Side-chain edits in a minibinder against a DUF2267 protein

The target was a DUF2267 domain-containing protein.

Target sequence: MALKEKFSTDDWTAVLQAPMLVGLAVTAADPGGLIGAVQESAAVASSVQQAEAGTIGAEIAEAYKTSEGRHAATDGVKPLVKGKKPAEISDAAIARVGEIVGMFDRTAPESASEFRTFLMDIATRVAEAAKEGGFLGFGGEPVSEPESKALDALRAKFQPQA

Starting binder: NKEERRRRVRRRMRELVEEFVEEVKANPGLNFAERKKLAEKLGRKEAKVVEDEEELMEVKFILLILVNVLDWDPSELKEAVEYIFV

The predicted pose of the binder on its target:
């Protein structure tokens, strides 16, 4: 049985939003140029596409192949971007991902650690892609302080609640 | 008039993304890395026009979605483009 059968329609929609929201959280923390944005977005895409079969990541990847999955992913991101500054977008995305992880913990606890690890790996790859896609170490920071702070905030949200 | 500028940028982005889709359809052998380079070219073109932080984030949002569907069949890419801009 697919994990999605454990979730209400609304909650599964939120799960489908999480990879893009994690990517947005990191990307918005340091609003580099549009070249960096493509490379950061590619890190989200490749992380989902490379997800191991039989995992929540693979179920998300399959869902993204449908119009319904595409709508779910974009609907969660659009309201966070409208009318906000980059730091506000990053904070809102981090908060929203924390809510989604909390819901996932309650709904599918046996897969919750897997989901958190998957999302944290995405965040890390996005931060690394921004570094590699930018002007590394020339006239700027090789590791972005705002991105490191965003990673730490996500890591804190992903701590299991005792 | 910021709203008019944003609508104009969005219209331009739609045109650029549709050209991208047509190029992928015309060249079905392009792999993910090659399609990513086309998206980077699109981003460089738009960067010369967009200087408002809010518009920059809107362009980043469009690119986030576009890049996440890069490996789809070209007919599905057209549907994704229509969805992005509805």
């Amino acid at each position: 049985m697919a994990l999605k059968e454990k979730f209400s329609t609304d909650d599964w929609t939120a799960v489908l939003q999480a990879p893009m929201l994690v990517g947005l959280a990191v990307t918005a923390a340091d609003p580099g140029g549009l070249i960096g944005a493509v490379q950061e977005s590619a890190a989200v895409a490749s992380s989902v596409q490379q997800a191991e079969a039989g995992t929540i990541g693979a179920e998300i990847a399959e869902a993204y192949k449908t119009s319904e999955g595409r709508h779910a992913a974009t609907d969660g991101v659009k309201p966070l971007v409208k009318g906000k500054k980059p730091a506000e977008i990053s904070d809102a995305a981090i908060a929203r991902v924390g809510e989604i992880v909390g819901m996932f913990d309650r709904t599918a606890p046996e897969s919750a650690s897997e989901f958190r690890t998957f999302l944290m790996d995405i965040a890390t790859r996005v931060a690394e892609a921004a570094k590699e896609g930018g002007f590394l170490g020339f006239g700027g920071e090789p590791v972005s302080e705002p991105e490191s702070k965003a990673l730490d905030a996500l890591r804190a949200k992903f701590q299991p609640q005792a | 008039n910021k709203e008019e500028r944003r609508r104009r940028v969005r219209r331009r982005m739609r045109e650029l993304v549709e050209e991208f889709v047509e190029e992928v359809k015309a060249n079905p052998g392009l792999n993910f890395a090659e399609r990513k380079k086309l998206a980077e070219k699109l981003g460089r073109k738009e960067a010369k026009v967009v200087e408002d932080e809010e518009e920059l984030m809107e362009v980043k949002f469009i690119l986030l979605i576009l890049v996440n569907v890069l490996d789809w069949d070209p007919s599905e890419l057209k549907e994704a483009v229509e969805y992005i801009f509805v």

Nothing was measured in a laboratory: every structure and every outcome was a computed prediction.

1. The predicted effect of alanine in place of Phe32 and lysine in place of Glu40 was a weaker hold than the starting design's. Both sat in the binder's second helix, where Phe32 had grazed target Ala45 and Glu40 had rested on target Val38. The variant could not be placed reliably, so the lost ring and the reversed charge both remained possible causes.

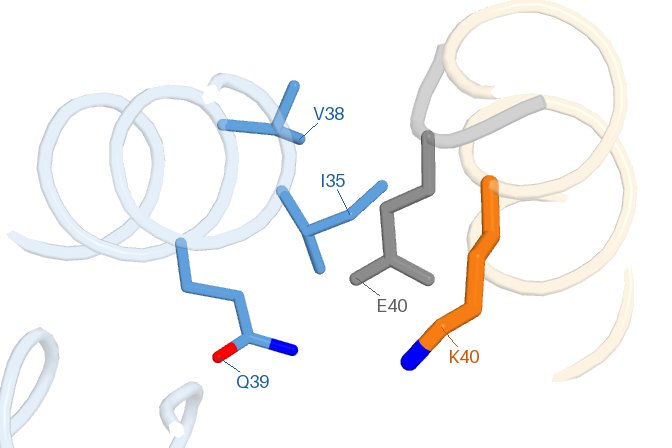
Lysine (orange) in place of Glu40 (gray), laid onto the earlier pose, with target Ile35, Val38 and Gln39 (blue). Here and below, any dashes link polar atoms that lie close in one sampled model; the description keeps to bonds found in a majority of the models.

2. The binder bearing arginine in place of Met57 and isoleucine in place of Tyr83 was predicted to stick less well than the incumbent, still the starting design. Met57, in the third helix, had lain against target Ala28, Pro86 and Ile89, while Tyr83, in the fourth, had hydrogen-bonded to target His71, Thr74 and Asp75. No dependable pose emerged, but a charge would plausibly suit that nonpolar patch poorly, and isoleucine lacks a hydroxyl.

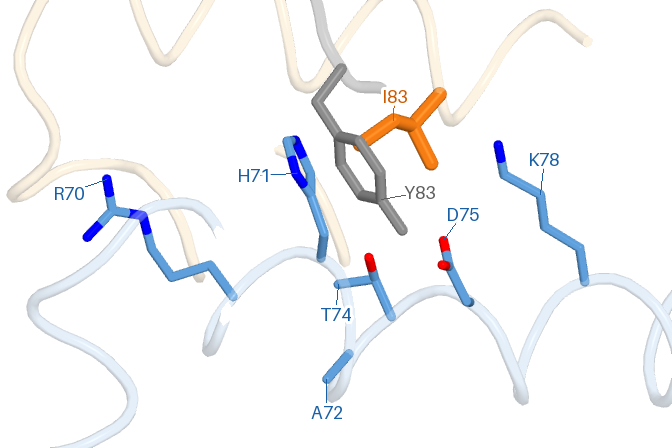
Isoleucine in place of Tyr83, with target His71, Thr74 and Asp75.

3. With tryptophan in place of Arg44 and glycine in place of Leu64, the binder's predicted hold was weaker. Arg44 had made no steady contact, whereas Leu64 had touched target Met20 and Ser41. The new pose was uncertain, though glycine may have removed packing and loosened the third helix.

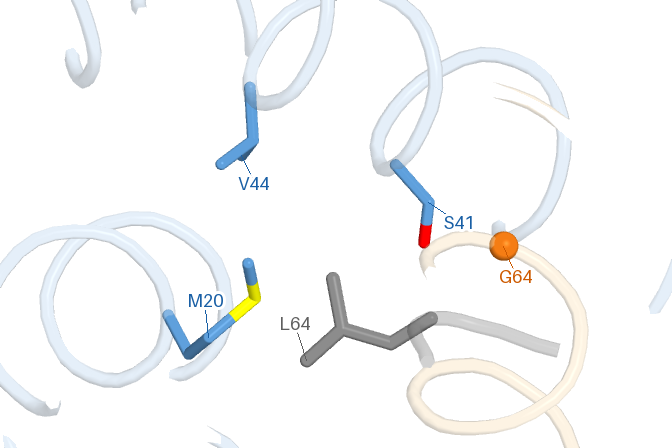
Glycine in place of Leu64, with target Met20, Ser41 and Val44.

4. Modelling indicated that tyrosine in place of Met57 and glutamine in place of Tyr83 weakened the interface. Without a trustworthy pose, the reasons were conjectural: a rigid ring might fit less easily than methionine beside target Pro86, and glutamine offered no aromatic face to target His71.

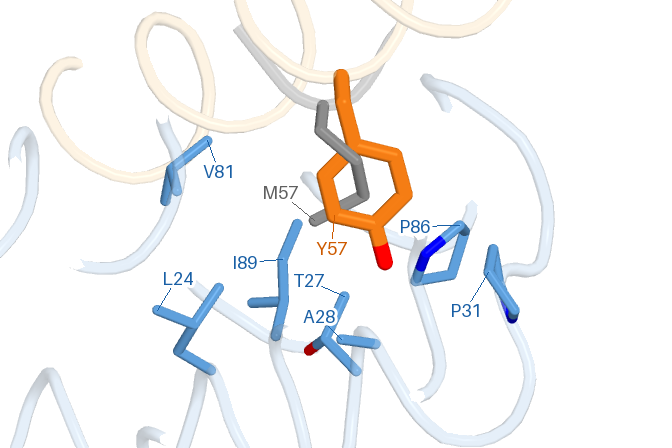
Tyrosine in place of Met57, with target Ala28, Pro86 and Ile89.

5. Alanine in place of Asp71 and phenylalanine in place of Tyr83 were predicted to give much stronger binding. Asp71, late in the third helix, had only brushed target Gln49, whereas Ala71 hydrogen-bonded to it through the backbone. Phe83 gave up tyrosine's hydrogen bonds but lay against target Thr74 and Asp75, its backbone bonding to target Lys78. Shedding a charge at the interface may have helped, although neither edit was tested alone. Both were carried forward.

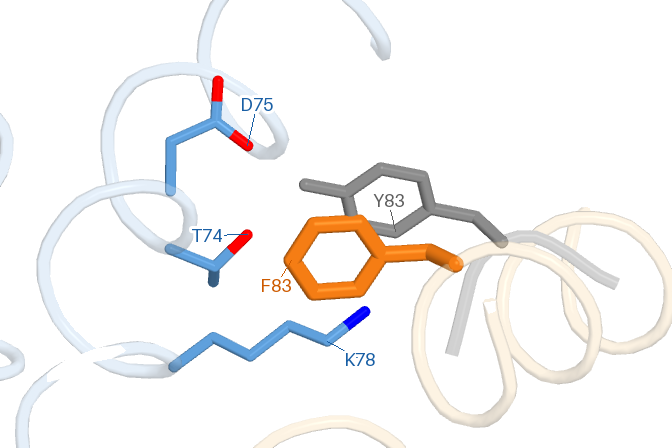
Phenylalanine in place of Tyr83, the old binder laid onto the new pose, with target Thr74, Asp75 and Lys78.

6. The binder with glutamine in place of Lys60 and leucine in place of Phe61 was predicted to hold less well than the incumbent. In the middle of the third helix, Lys60 had hydrogen-bonded to the backbone of target Thr27 and Asp30; the shorter, neutral glutamine merely touched target Ala37. Leu61 still met target Val77, Lys78 and Val81, so the lost bonds were the more visible explanation, though the smaller side chain could also have mattered.

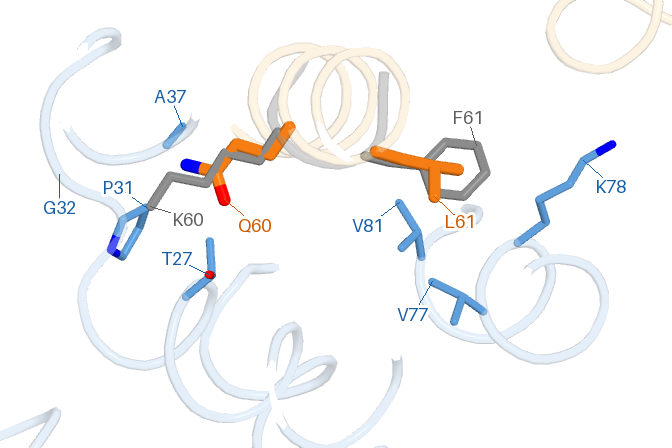
Glutamine in place of Lys60 and leucine in place of Phe61, with target Thr27, Ala37, Val77 and Val81.

7. In the variant with leucine in place of Lys36 and aspartate in place of Ala71, the computed hold was far weaker. Binder position 36 shifted from target Val38 to Ala42, and its second-helix neighbours Phe32 and Ala39 lost contacts. The restored aspartate hydrogen-bonded to target Gln49, yet its charge may have carried a cost, consistent with round 5.

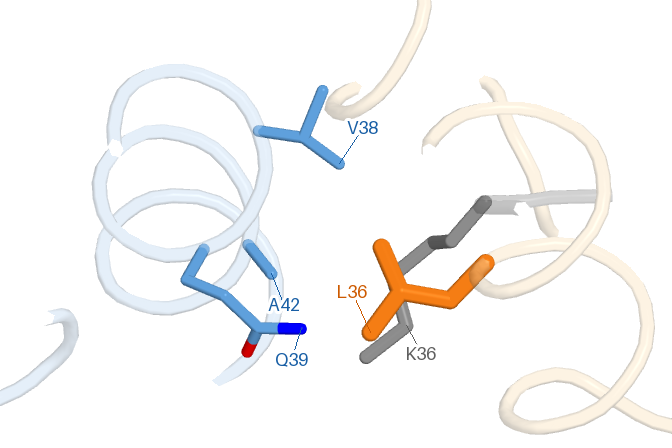
Leucine in place of Lys36, with target Val38, Gln39 and Ala42.

8. According to the model, alanine in place of Leu63 and histidine in place of Leu64 greatly weakened the interface. Ala63 touched target Ala37 instead of Val38. His64 kept leucine's contacts with target Met20 and Ser41 and added a hydrogen bond to the serine. That bond apparently could not repay the loss of two hydrophobic side chains.

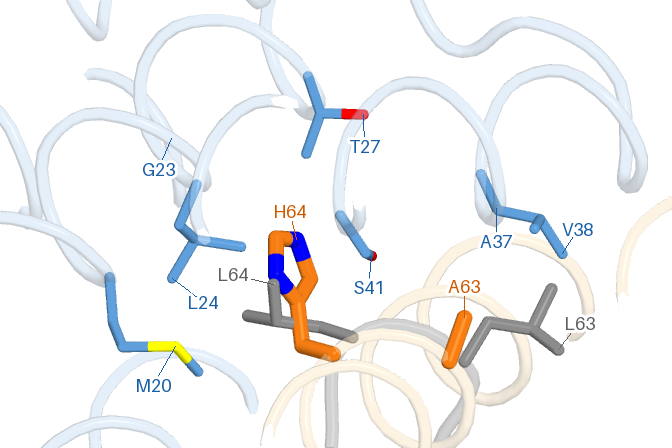
Histidine in place of Leu64 and alanine in place of Leu63, with target Met20, Ala37, Val38 and Ser41.

9. Valine in place of Lys36 and threonine in place of Trp72 were predicted to give stronger binding. Lys36 had rested on target Val38, which valine only skimmed. Trp72 had spread over a broad target surface including Val48, Tyr64 and Arg70; the smaller threonine touched target Gln49 and Tyr64 and hydrogen-bonded to Arg70. A small polar group may have suited this partly polar surface, but the credit could not be divided. Both edits entered the incumbent.

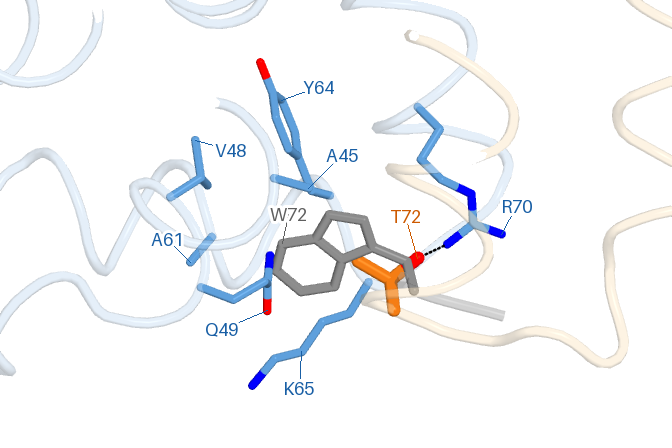
Threonine in place of Trp72, with target Gln49, Tyr64 and Arg70.

10. The binder bearing leucine in place of Ile65 and glutamate in place of Phe83 was predicted to stick far worse than the incumbent. Leu65 kept the contact with target Thr74 and added target Met20. Phe83 had lain against target His71, Asp75 and Lys78, a surface glutamate scarcely reached. Losing the ring and bringing an acid near target Asp75 were plausible causes.

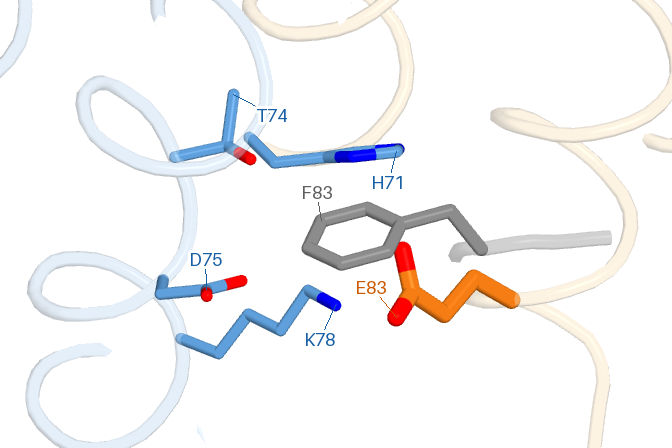
Glutamate in place of Phe83, with target His71, Asp75 and Lys78.

11. With isoleucine in place of Val59 and glutamine in place of Glu76, the modelled hold was far weaker. Isoleucine met target Leu34 as valine had. Glu76, in a binder loop, had formed a salt bridge with target Arg70, which glutamine reduced to a hydrogen bond. The lost charge pairing may have mattered, as may the packing lost by binder Leu56 and Leu64.

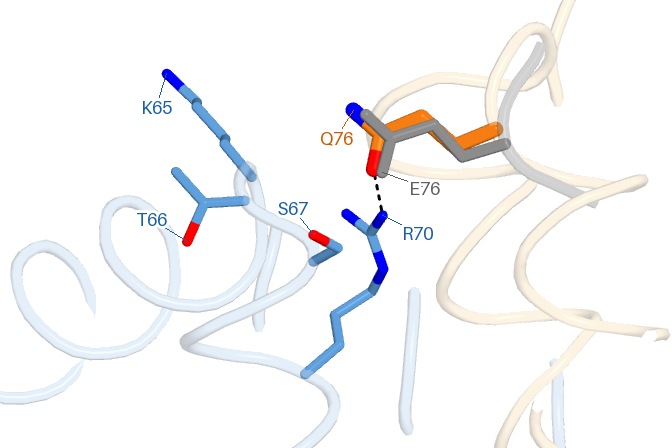
Glutamine in place of Glu76, with target Ser67 and Arg70.

12. Modelling suggested that glutamine in place of Phe61 and histidine in place of Leu64 severely weakened the interface. Phe61 had nestled among target residues including Leu24, Val77 and Val81, and Leu64 against target Met20, Ser41 and Val44. No reliable pose was found, but polar groups probably suited these largely hydrophobic patches poorly, echoing round 8.

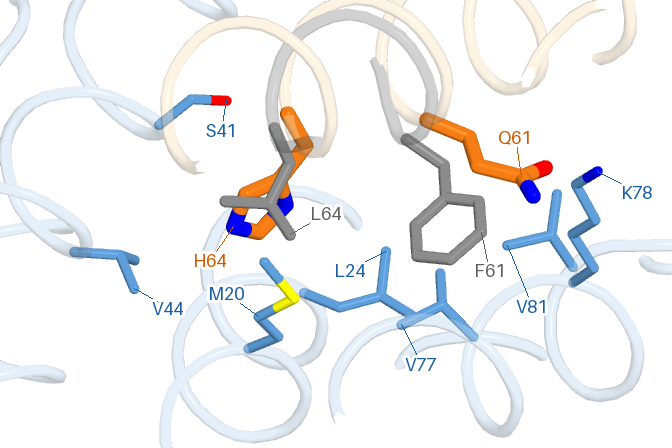
Histidine in place of Leu64 and glutamine in place of Phe61, with target Met20, Leu24, Val77 and Val81.

13. The computed effect of tyrosine in place of both Glu58 and Ile65 was a looser hold on the target. Tyr58 settled on target Val81, which glutamate had hardly reached. Ile65 had touched only target Thr74, whereas Tyr65 also met target Arg70 and hydrogen-bonded to target His71. Binder Phe83 lost its contact with target Asp75, but the contacts, mostly gains, did not explain the decline.

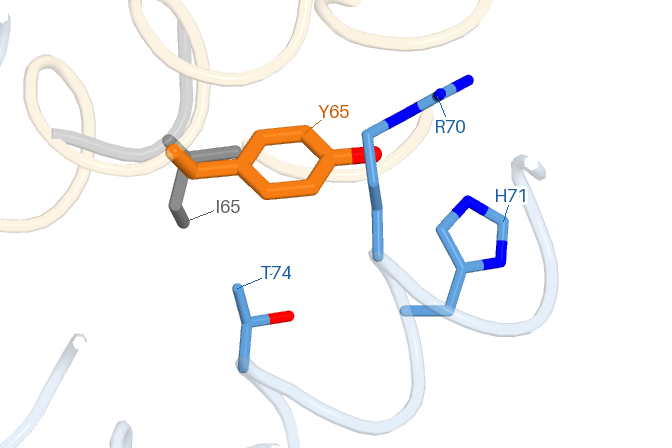
Tyrosine in place of Ile65, with target Arg70, His71 and Thr74.

14. The binder carrying tyrosine in place of Val36 and tryptophan in place of Glu40 was predicted to stick far less well than the incumbent. Val36 had only skimmed the target, while Glu40 had touched target Val38 and hydrogen-bonded to target Gln39. The variant's placement was unresolved; two large rings on one face of the second helix may have crowded the opposing target helix.

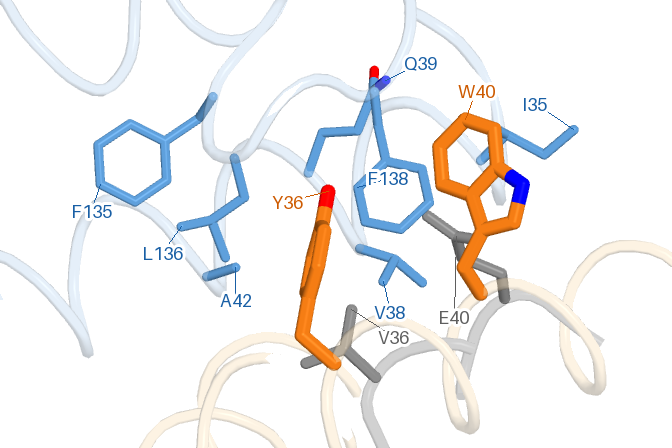
Tryptophan in place of Glu40 and tyrosine in place of Val36, with target Ile35, Val38, Gln39 and Ala42.

15. In the variant with histidine in place of Glu58 and tyrosine in place of Phe83, the predicted hold was much weaker. His58 lay against target Val81 and Lys82, which glutamate had only grazed. Tyr83 kept the contact with target Asp75 and the backbone bond to target Lys78, but lost packing against target His71 and Lys78. Its hydroxyl found no partner on the target, a possible cost that could not be separated from the histidine's effect.

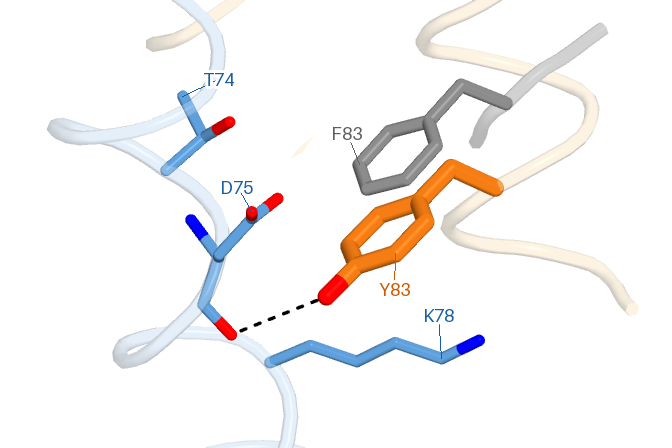
Tyrosine in place of Phe83, the old binder laid onto the new pose, with target Thr74, Asp75 and Lys78.

16. The model indicated that leucine in place of Glu46 and tyrosine in place of Phe83 strengthened the interface. Position 46, in the binder's second helix, only brushed target Leu34 before and after. This time Tyr83 retained packing against target His71 and Lys78 and added hydrogen bonds to target Thr74 and Asp75. Because round 15 shared the tyrosine, the difference lay with the accompanying edits: Leu46 helped, His58 hurt, or both. Leu46 and Tyr83 were carried forward.

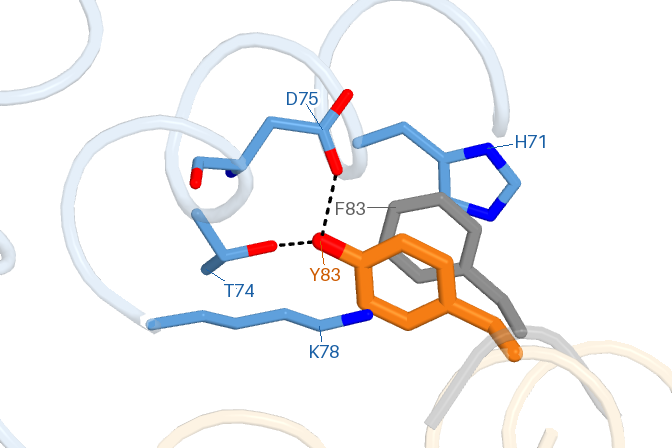
Tyrosine in place of Phe83, with target His71, Thr74, Asp75 and Lys78.

17. Phenylalanine in place of Glu40 and alanine in place of Leu63 were predicted to give weaker binding. Phe40 reached target Phe135 but forfeited glutamate's hydrogen bond to target Gln39. Ala63 exchanged packing against target Leu34 and Val38 for contact with target Ala37 and a backbone bond to target Ser41. The new contacts seemingly fell short of those surrendered.

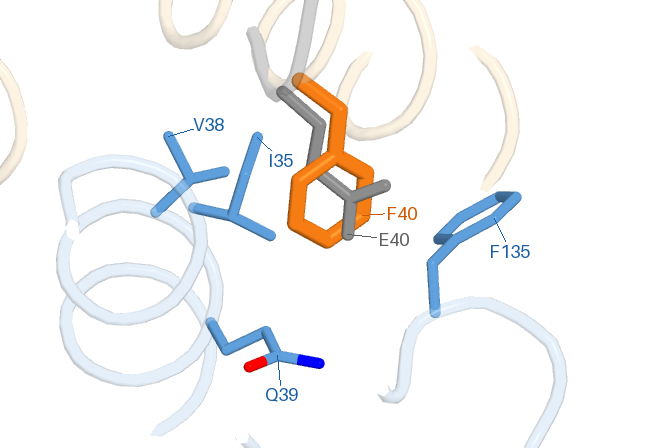
Phenylalanine in place of Glu40, with target Ile35, Val38, Gln39 and Phe135.

The best design overall was that of round 16, predicted to bind far more strongly than the start. It carried valine in place of Lys36, leucine in place of Glu46, alanine in place of Asp71 and threonine in place of Trp72.

Final binder: NKEERRRRVRRRMRELVEEFVEEVKANPGLNFAERVKLAEKLGRKLAKVVEDEEELMEVKFILLILVNVLATDPSELKEAVEYIFV

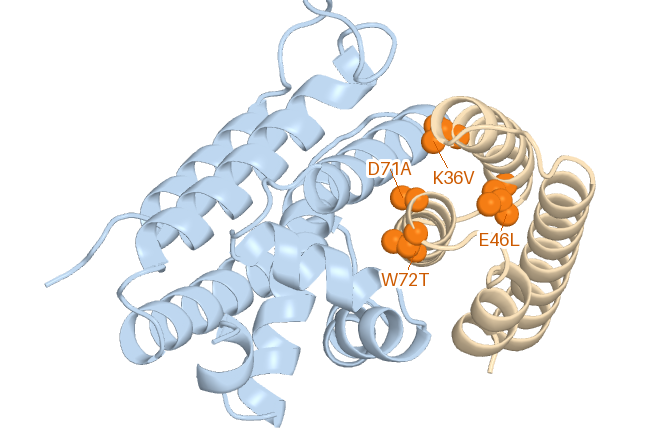
The final complex, with the target pale blue, the binder pale orange and side chains differing from the start as orange spheres.

The predictions favored a hydrophobic face on the binder's third helix: Met57 against target Ala28, Pro86 and Ile89, Phe61 against target Val77 and Val81, Leu63 against target Leu34 and Val38, and Leu64 against target Met20 and Val44. Around it they favored specific polar partners, with binder Lys60 reaching the backbone of target Thr27 and Asp30, binder Glu40 bonding to target Gln39, and binder Glu76 near target Arg70. The best design also had small, uncharged residues at binder positions 36, 71 and 72, leucine at 46, and an aromatic ring at 83, where both phenylalanine and tyrosine appeared in improved variants.

The predictions disfavored polar or very small residues on the hydrophobic face, nonaromatic residues at binder position 83, and rings at binder positions 36, 40, 58 and 65, even where these added contacts. Since the edits always came in pairs, each of these preferences remained an inference.